Student: The target is an amidohydrolase from Prevotella.

Target sequence: MTNDSKMPIRRIGANIIETPEGIIEQGIVVIEDGIVLDTYPFTDEEPMTEWTIGMITIRLDDNGKPRAYKDDKLLT

Starting minibinder sequence: QRYRVRIFPKSEDEVYVALPGFGYLVVPLEDLGVEEVEDEEAELEEEEYEELRRAARAYISAGADPRARRRARRRLRRLLRRVLRLARQ

Co-folded model of the target and the binder:
Amino acid sequence: MTNDSKMPIRRIGANIIETPEGIIEQGIVVIEDGIVLDTYPFTDEEPMTEWTIGMITIRLDDNGKPRAYKDDKLLT
Amino acid sequence: QRYRVRIFPKSEDEVYVALPGFGYLVVPLEDLGVEEVEDEEAELEEEEYEELRRAARAYISAGADPRARRRARRRLRRLLRRVLRLARQ
Repeated sequence: MTNDSKMPIRRIGANIIETPEGIIEQGIVVIEDGIVLDTYPFTDEEPMTEWTIGMITIRLDDNGKPRAYKDDKLLT
Repeated sequence: QRYRVRIFPKSEDEVYVALPGFGYLVVPLEDLGVEEVEDEEAELEEEEYEELRRAARAYISAGADPRARRRARRRLRRLLRRVLRLARQ
């Protein structure tokens, strides 16, 4: 059976995105297969987005890939 | 025009609120003031839906202002509980 590990791209909005380079207030995190593809501030509604309150923390894993966490859980 | 709003479990303590054209709002059950939600659905008239959509926008945009956050939470809670009542008729 082929592995279906490729997950849909997720767009997740949060009040604060804490990154190694700084803080983004009212930001979007784009995730593919558990890896952060992009972060940017949102200014308007964006379709196909999960809107959450609170903080998402982005940090690099052991291979230097950015991963996102909310409430100490990896976002995949 | 009518809008189908769905409220359903995300986790043990959070729900998704599906808002047409807006996306999915993640709301803690604590903010909603209920112990649990099954998969609930209601159709809203345009005016009712626009009110809910404005509340959702305020909820996600309140940011660092604690008073704005509390107001937005109360307003959203009231409107979502109304959706739940409609869904259960």

Tutor: All structures and binding changes here are computed predictions, not measurements.

Student: How would Y16I+R57K change the binder's engagement with the target?

Tutor: It weakens predicted engagement. Binder Y16 hydrogen-bonds to and rests against target E50, while binder R57 forms a salt bridge with target E45. The variant has no reliable pose, so its contacts are unknown, and neither mutation can be blamed alone. The start remains the current lead.

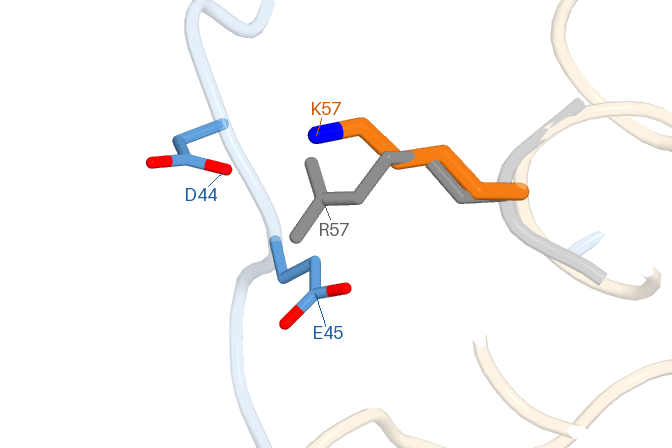
R57K near target D44 and E45, with the old side chain gray, the new one orange and target residues blue. The close-ups each come from a single predicted structure, whose polar contacts are dashed; only those that persist from model to model count as bonds in the text.

Student: Does I60V weaken the interaction?

Tutor: Yes, the model says it does. I60, in the binder's first helix, packs against target W51 and makes a backbone hydrogen bond with target N15. Valine is one carbon smaller and may fill that space less well, though its placement is uncertain.

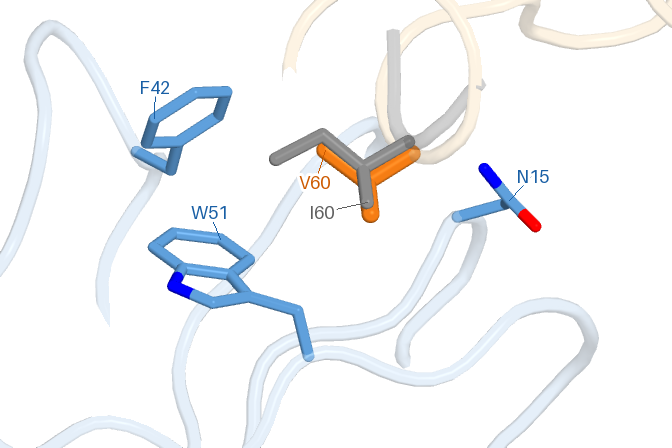
I60V near target N15, F42 and W51.

Student: Will the target be bound less tightly after L86R?

Tutor: No, about equally tightly, by prediction. Neither residue keeps a steady target contact from this spot in the second helix. The mutation is not kept.

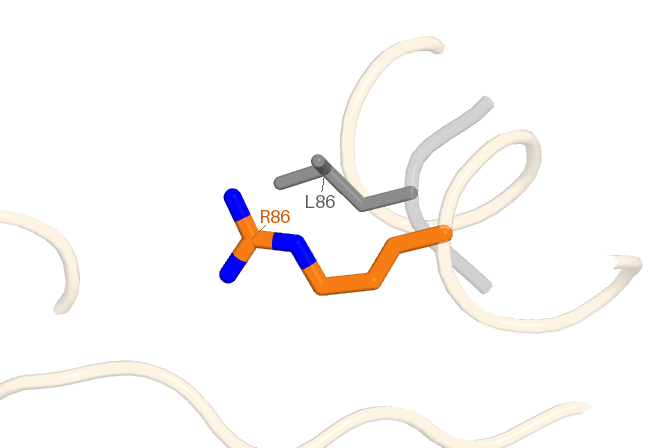
L86R, with no target residue close enough to draw.

Student: Is binding worse or better with S61R+R69F?

Tutor: Far better, in the model. Binder S61 only grazes target Q26, whereas the longer arginine hydrogen-bonds to the backbone of target T43. In the second helix, R69 hardly reaches target I53, but phenylalanine packs against that hydrophobic side chain. Binder I60 also gains contact with target F42. Either mutation could drive the gain, and both enter the current lead.

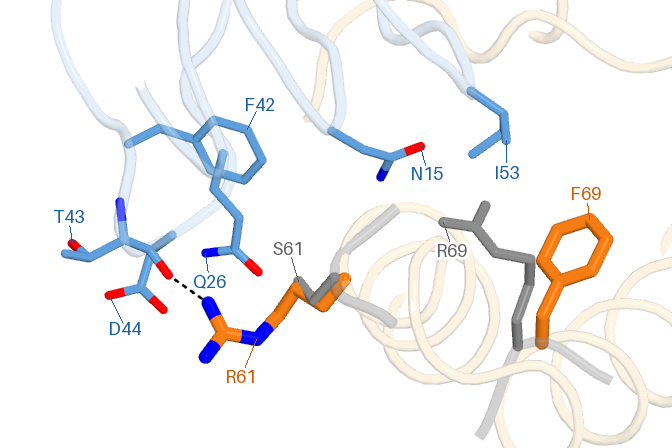
S61R+R69F near target N15, Q26, F42, T43, D44 and I53.

Student: What would I60R+R61L do to engagement?

Tutor: It is predicted to weaken it greatly. No dependable pose emerges, but I infer two mismatches: a charge where I60 meets the rings of target F42 and W51, and a leucine side chain unable to replace R61's hydrogen bond to target T43.

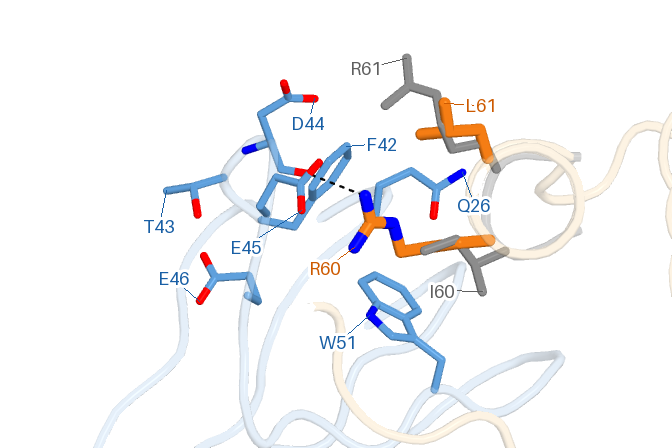
I60R+R61L near target F42, T43, E45 and W51.

Student: Does Y24I+R61N weaken the interaction?

Tutor: Yes, the predicted loss is large. Position 24, on the binder's third strand, keeps its backbone pairing with target T49 and W51. But binder N61 loses the bond to target T43 and only brushes target Q26 and F42. Binder Y16 also loses its hydrogen bond to target E50, and a new backbone bond between binder I60 and target Q26 apparently cannot compensate.

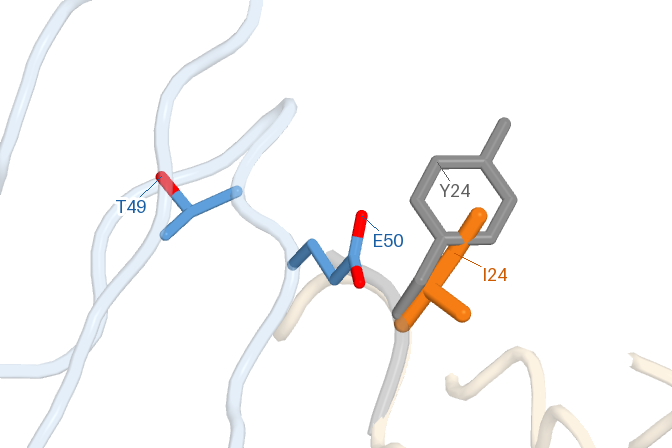
Y24I near target T49 and E50.

Student: Will the target be held less tightly after A64L?

Tutor: No, more tightly, according to the model. A64, in a binder loop, has no lasting target contact, while leucine reaches target I16. That added hydrophobic packing probably explains the gain, and L64 joins the current lead.

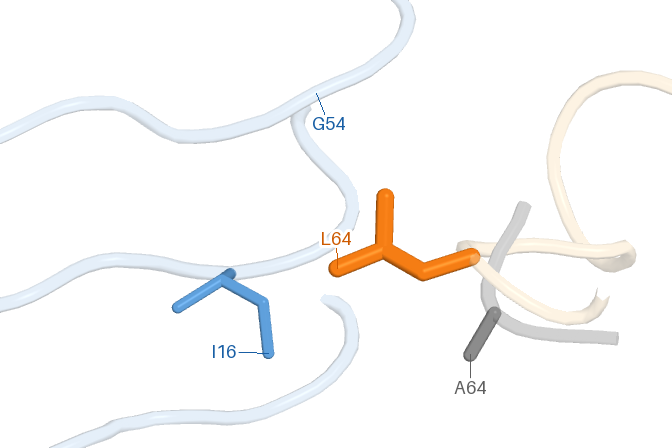
A64L near target I16 and G54.

Student: Is binding worse or better with L25I+L29K?

Tutor: Worse, as computed. Binder residue 25, on the third strand, lies against target W51 before and after, and loop residue 29 has no stable target contact either way. The contacts don't explain this trial.

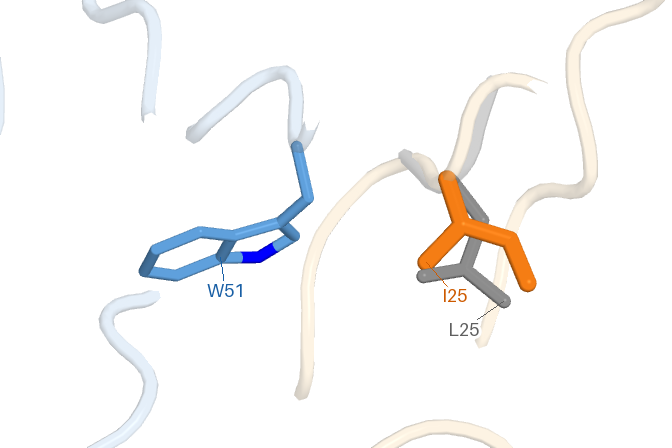
L25I beside target W51.

Student: How would G23Y change engagement?

Tutor: It weakens modelled engagement. The binder's glycine only skims target P47, M48, T49 and W51. Tyrosine packs against target F42, T49 and W51, and binder Y24 gains contact with target E50. However, binder F22 loses its packing and backbone bond with target W51, and binder R57 loses its bridge to target E45. The new ring seems to displace more useful contacts.

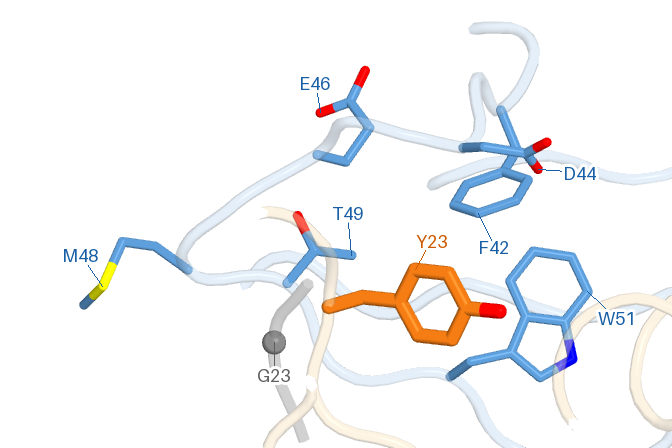
G23Y near target F42, M48, T49 and W51.

Student: Does V26R weaken the interaction?

Tutor: Yes, severely, in the prediction. V26, on the third strand, sits against target W51 and T52. Arginine keeps the backbone pairing and the T52 contact, and adds packing and a salt bridge with target E50, but gives up packing against W51. Nonpolar cover for that tryptophan may be worth more than the charge pair.

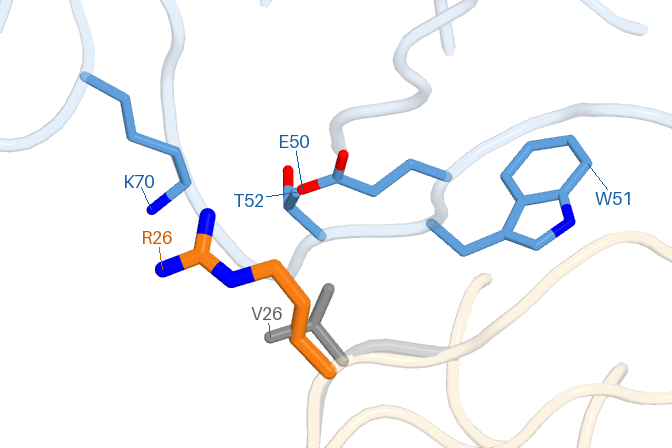
V26R near target E50, W51, T52 and K70.

Student: Will the target be bound less tightly after R57N+I60V?

Tutor: Yes, much less tightly, the model predicts. In the current lead, R57 bridges to target D44 and E45, whereas the short, neutral asparagine scarcely reaches E45. Binder V60 retains target N15 and W51 but trades F42 for I53. Both mutations may contribute.

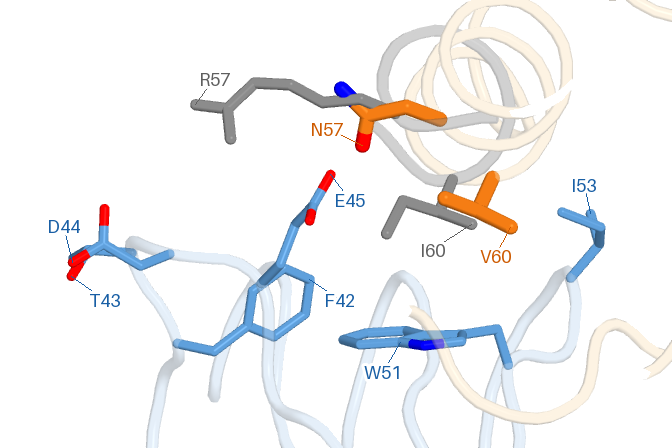
R57N+I60V near target F42, D44, E45, W51 and I53.

Student: Is binding worse or better with L25I+R61S?

Tutor: Predicted binding is far worse. Binder I25 still meets target W51. Serine at binder position 61 has a backbone hydrogen bond with target Q26, but arginine's bond to target T43 is gone, presumably for lack of reach.

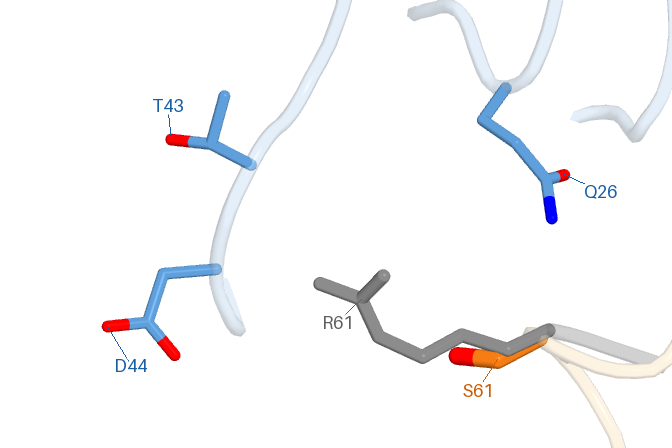
R61S near target Q26, T43 and D44.

Student: How would L25I alone change engagement?

Tutor: It weakens computed engagement. Contact with target W51 persists and binder R61 gains packing with target F42, but binder V26 loses target T52. Isoleucine branches close to the backbone, which may nudge the strand. The previous trial's loss is larger, suggesting that R61S carries its own cost.

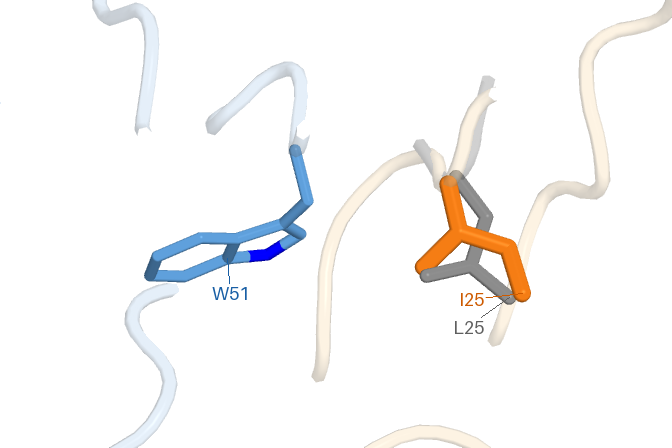
L25I beside target W51.

Student: Does Y24A+L25P weaken the interaction?

Tutor: No, the predicted interaction tightens, and both mutations enter the current lead. Binder A24 keeps the backbone bonds to target T49 and W51, so these need no tyrosine ring. Binder P25 rests against W51 as leucine does, and binder R61 gains a salt bridge to target E45. Proline may hold the strand in a helpful shape, but this trial cannot separate the two mutations.

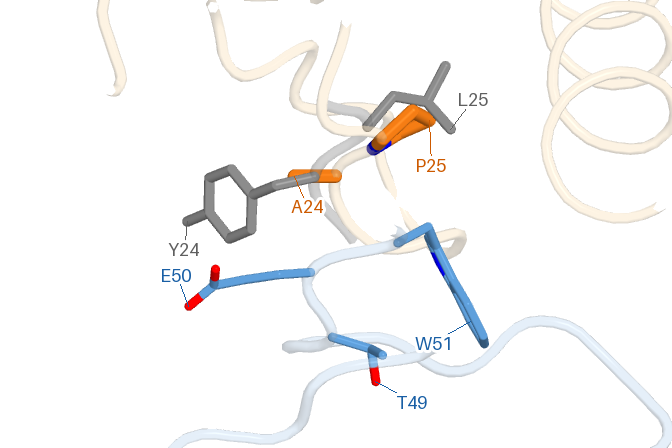
Y24A+L25P near target T49, E50 and W51.

Student: Will the target be held less tightly after P25I?

Tutor: Yes, a looser hold is expected. Both residues touch target W51, so contacts alone give no reason. Isoleucine loses to both leucine and proline here, which suggests that shape matters beyond being hydrophobic. P25 stays.

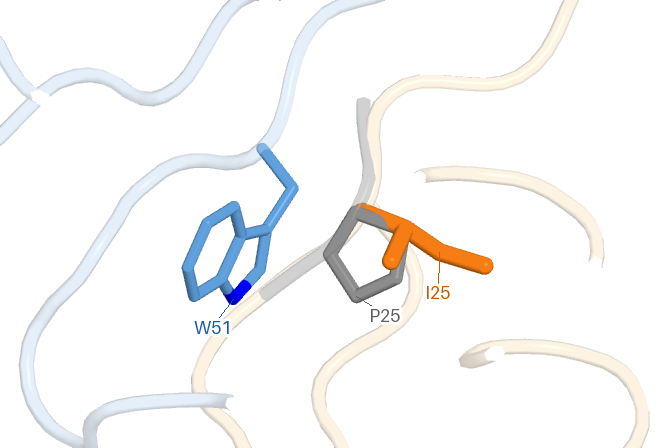
P25I beside target W51.

Student: Is binding worse or better with R57N alone?

Tutor: Worse, in the model. Arginine's salt bridges to target D44 and E45, and its packing against E45, shrink to a glancing touch. Binder R61 also loses its E45 bridge, though it gains contact with target F42. This acidic loop appears to prefer a long, positive partner.

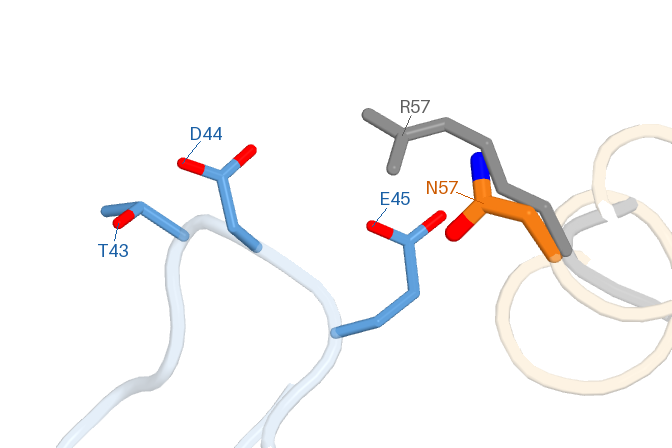
R57N near target T43, D44 and E45.

Student: How would F22Y+Y59F change engagement?

Tutor: It sharply weakens predicted engagement. Binder F22 nestles against target E45 and W51, and binder Y59 against target I53. One ring gains a hydroxyl and the other loses one, but the variant cannot be placed with confidence, so the cause stays unresolved.

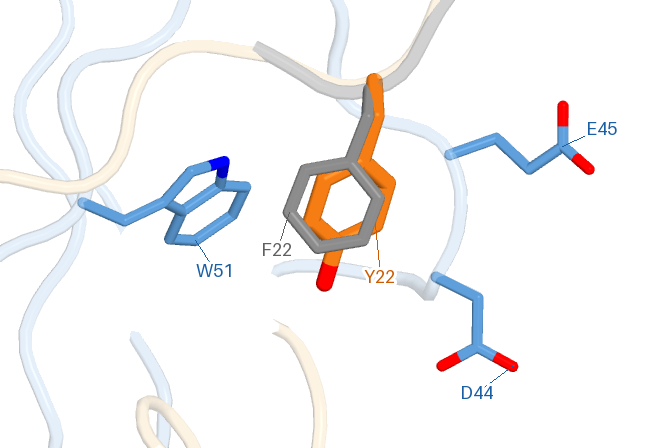
F22Y near target D44, E45 and W51.

Student: Which design ranks best overall?

Tutor: The one carrying Y24A+L25P+S61R+A64L+R69F. It is predicted to bind far better than the start, with a confidently modelled interface.

Its sequence: QRYRVRIFPKSEDEVYVALPGFGAPVVPLEDLGVEEVEDEEAELEEEEYEELRRAARAYIRAGLDPRAFRRARRRLRRLLRRVLRLARQ

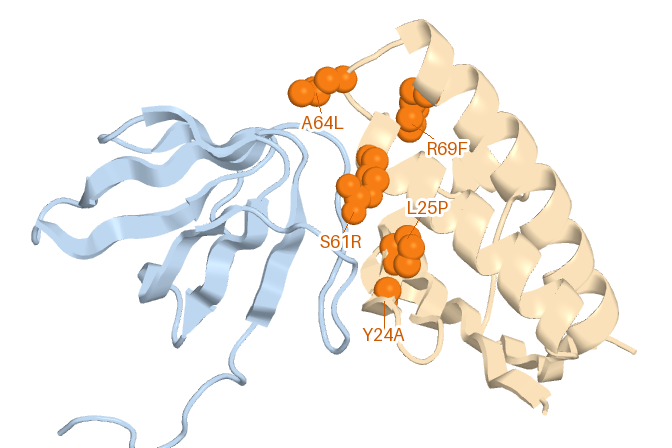
The whole final complex, with the target pale blue, the binder pale orange and side chains that differ from the start as orange spheres.

Student: So what does this target want from a binder?

Tutor: The predictions favor a strand that pairs with the backbone of target T49 and W51 through binder positions 24 and 26. Alanine suffices at 24 alongside P25, and valine beats arginine at 26. Binder F22, P25 and I60 give target W51 nonpolar neighbors, while binder Y16 hydrogen-bonds to target E50.

They also favor arginines at binder positions 57 and 61, long enough to reach the target loop of T43, D44 and E45. Leucine suits binder position 64, near target I16, and the rings of binder Y59 and F69 cover target I53.

They disfavor tyrosine at binder position 23, isoleucine at 25, valine at 60, and short, neutral residues at 57 or 61. Above all, they argue against adding contacts at the expense of the existing fit around target W51.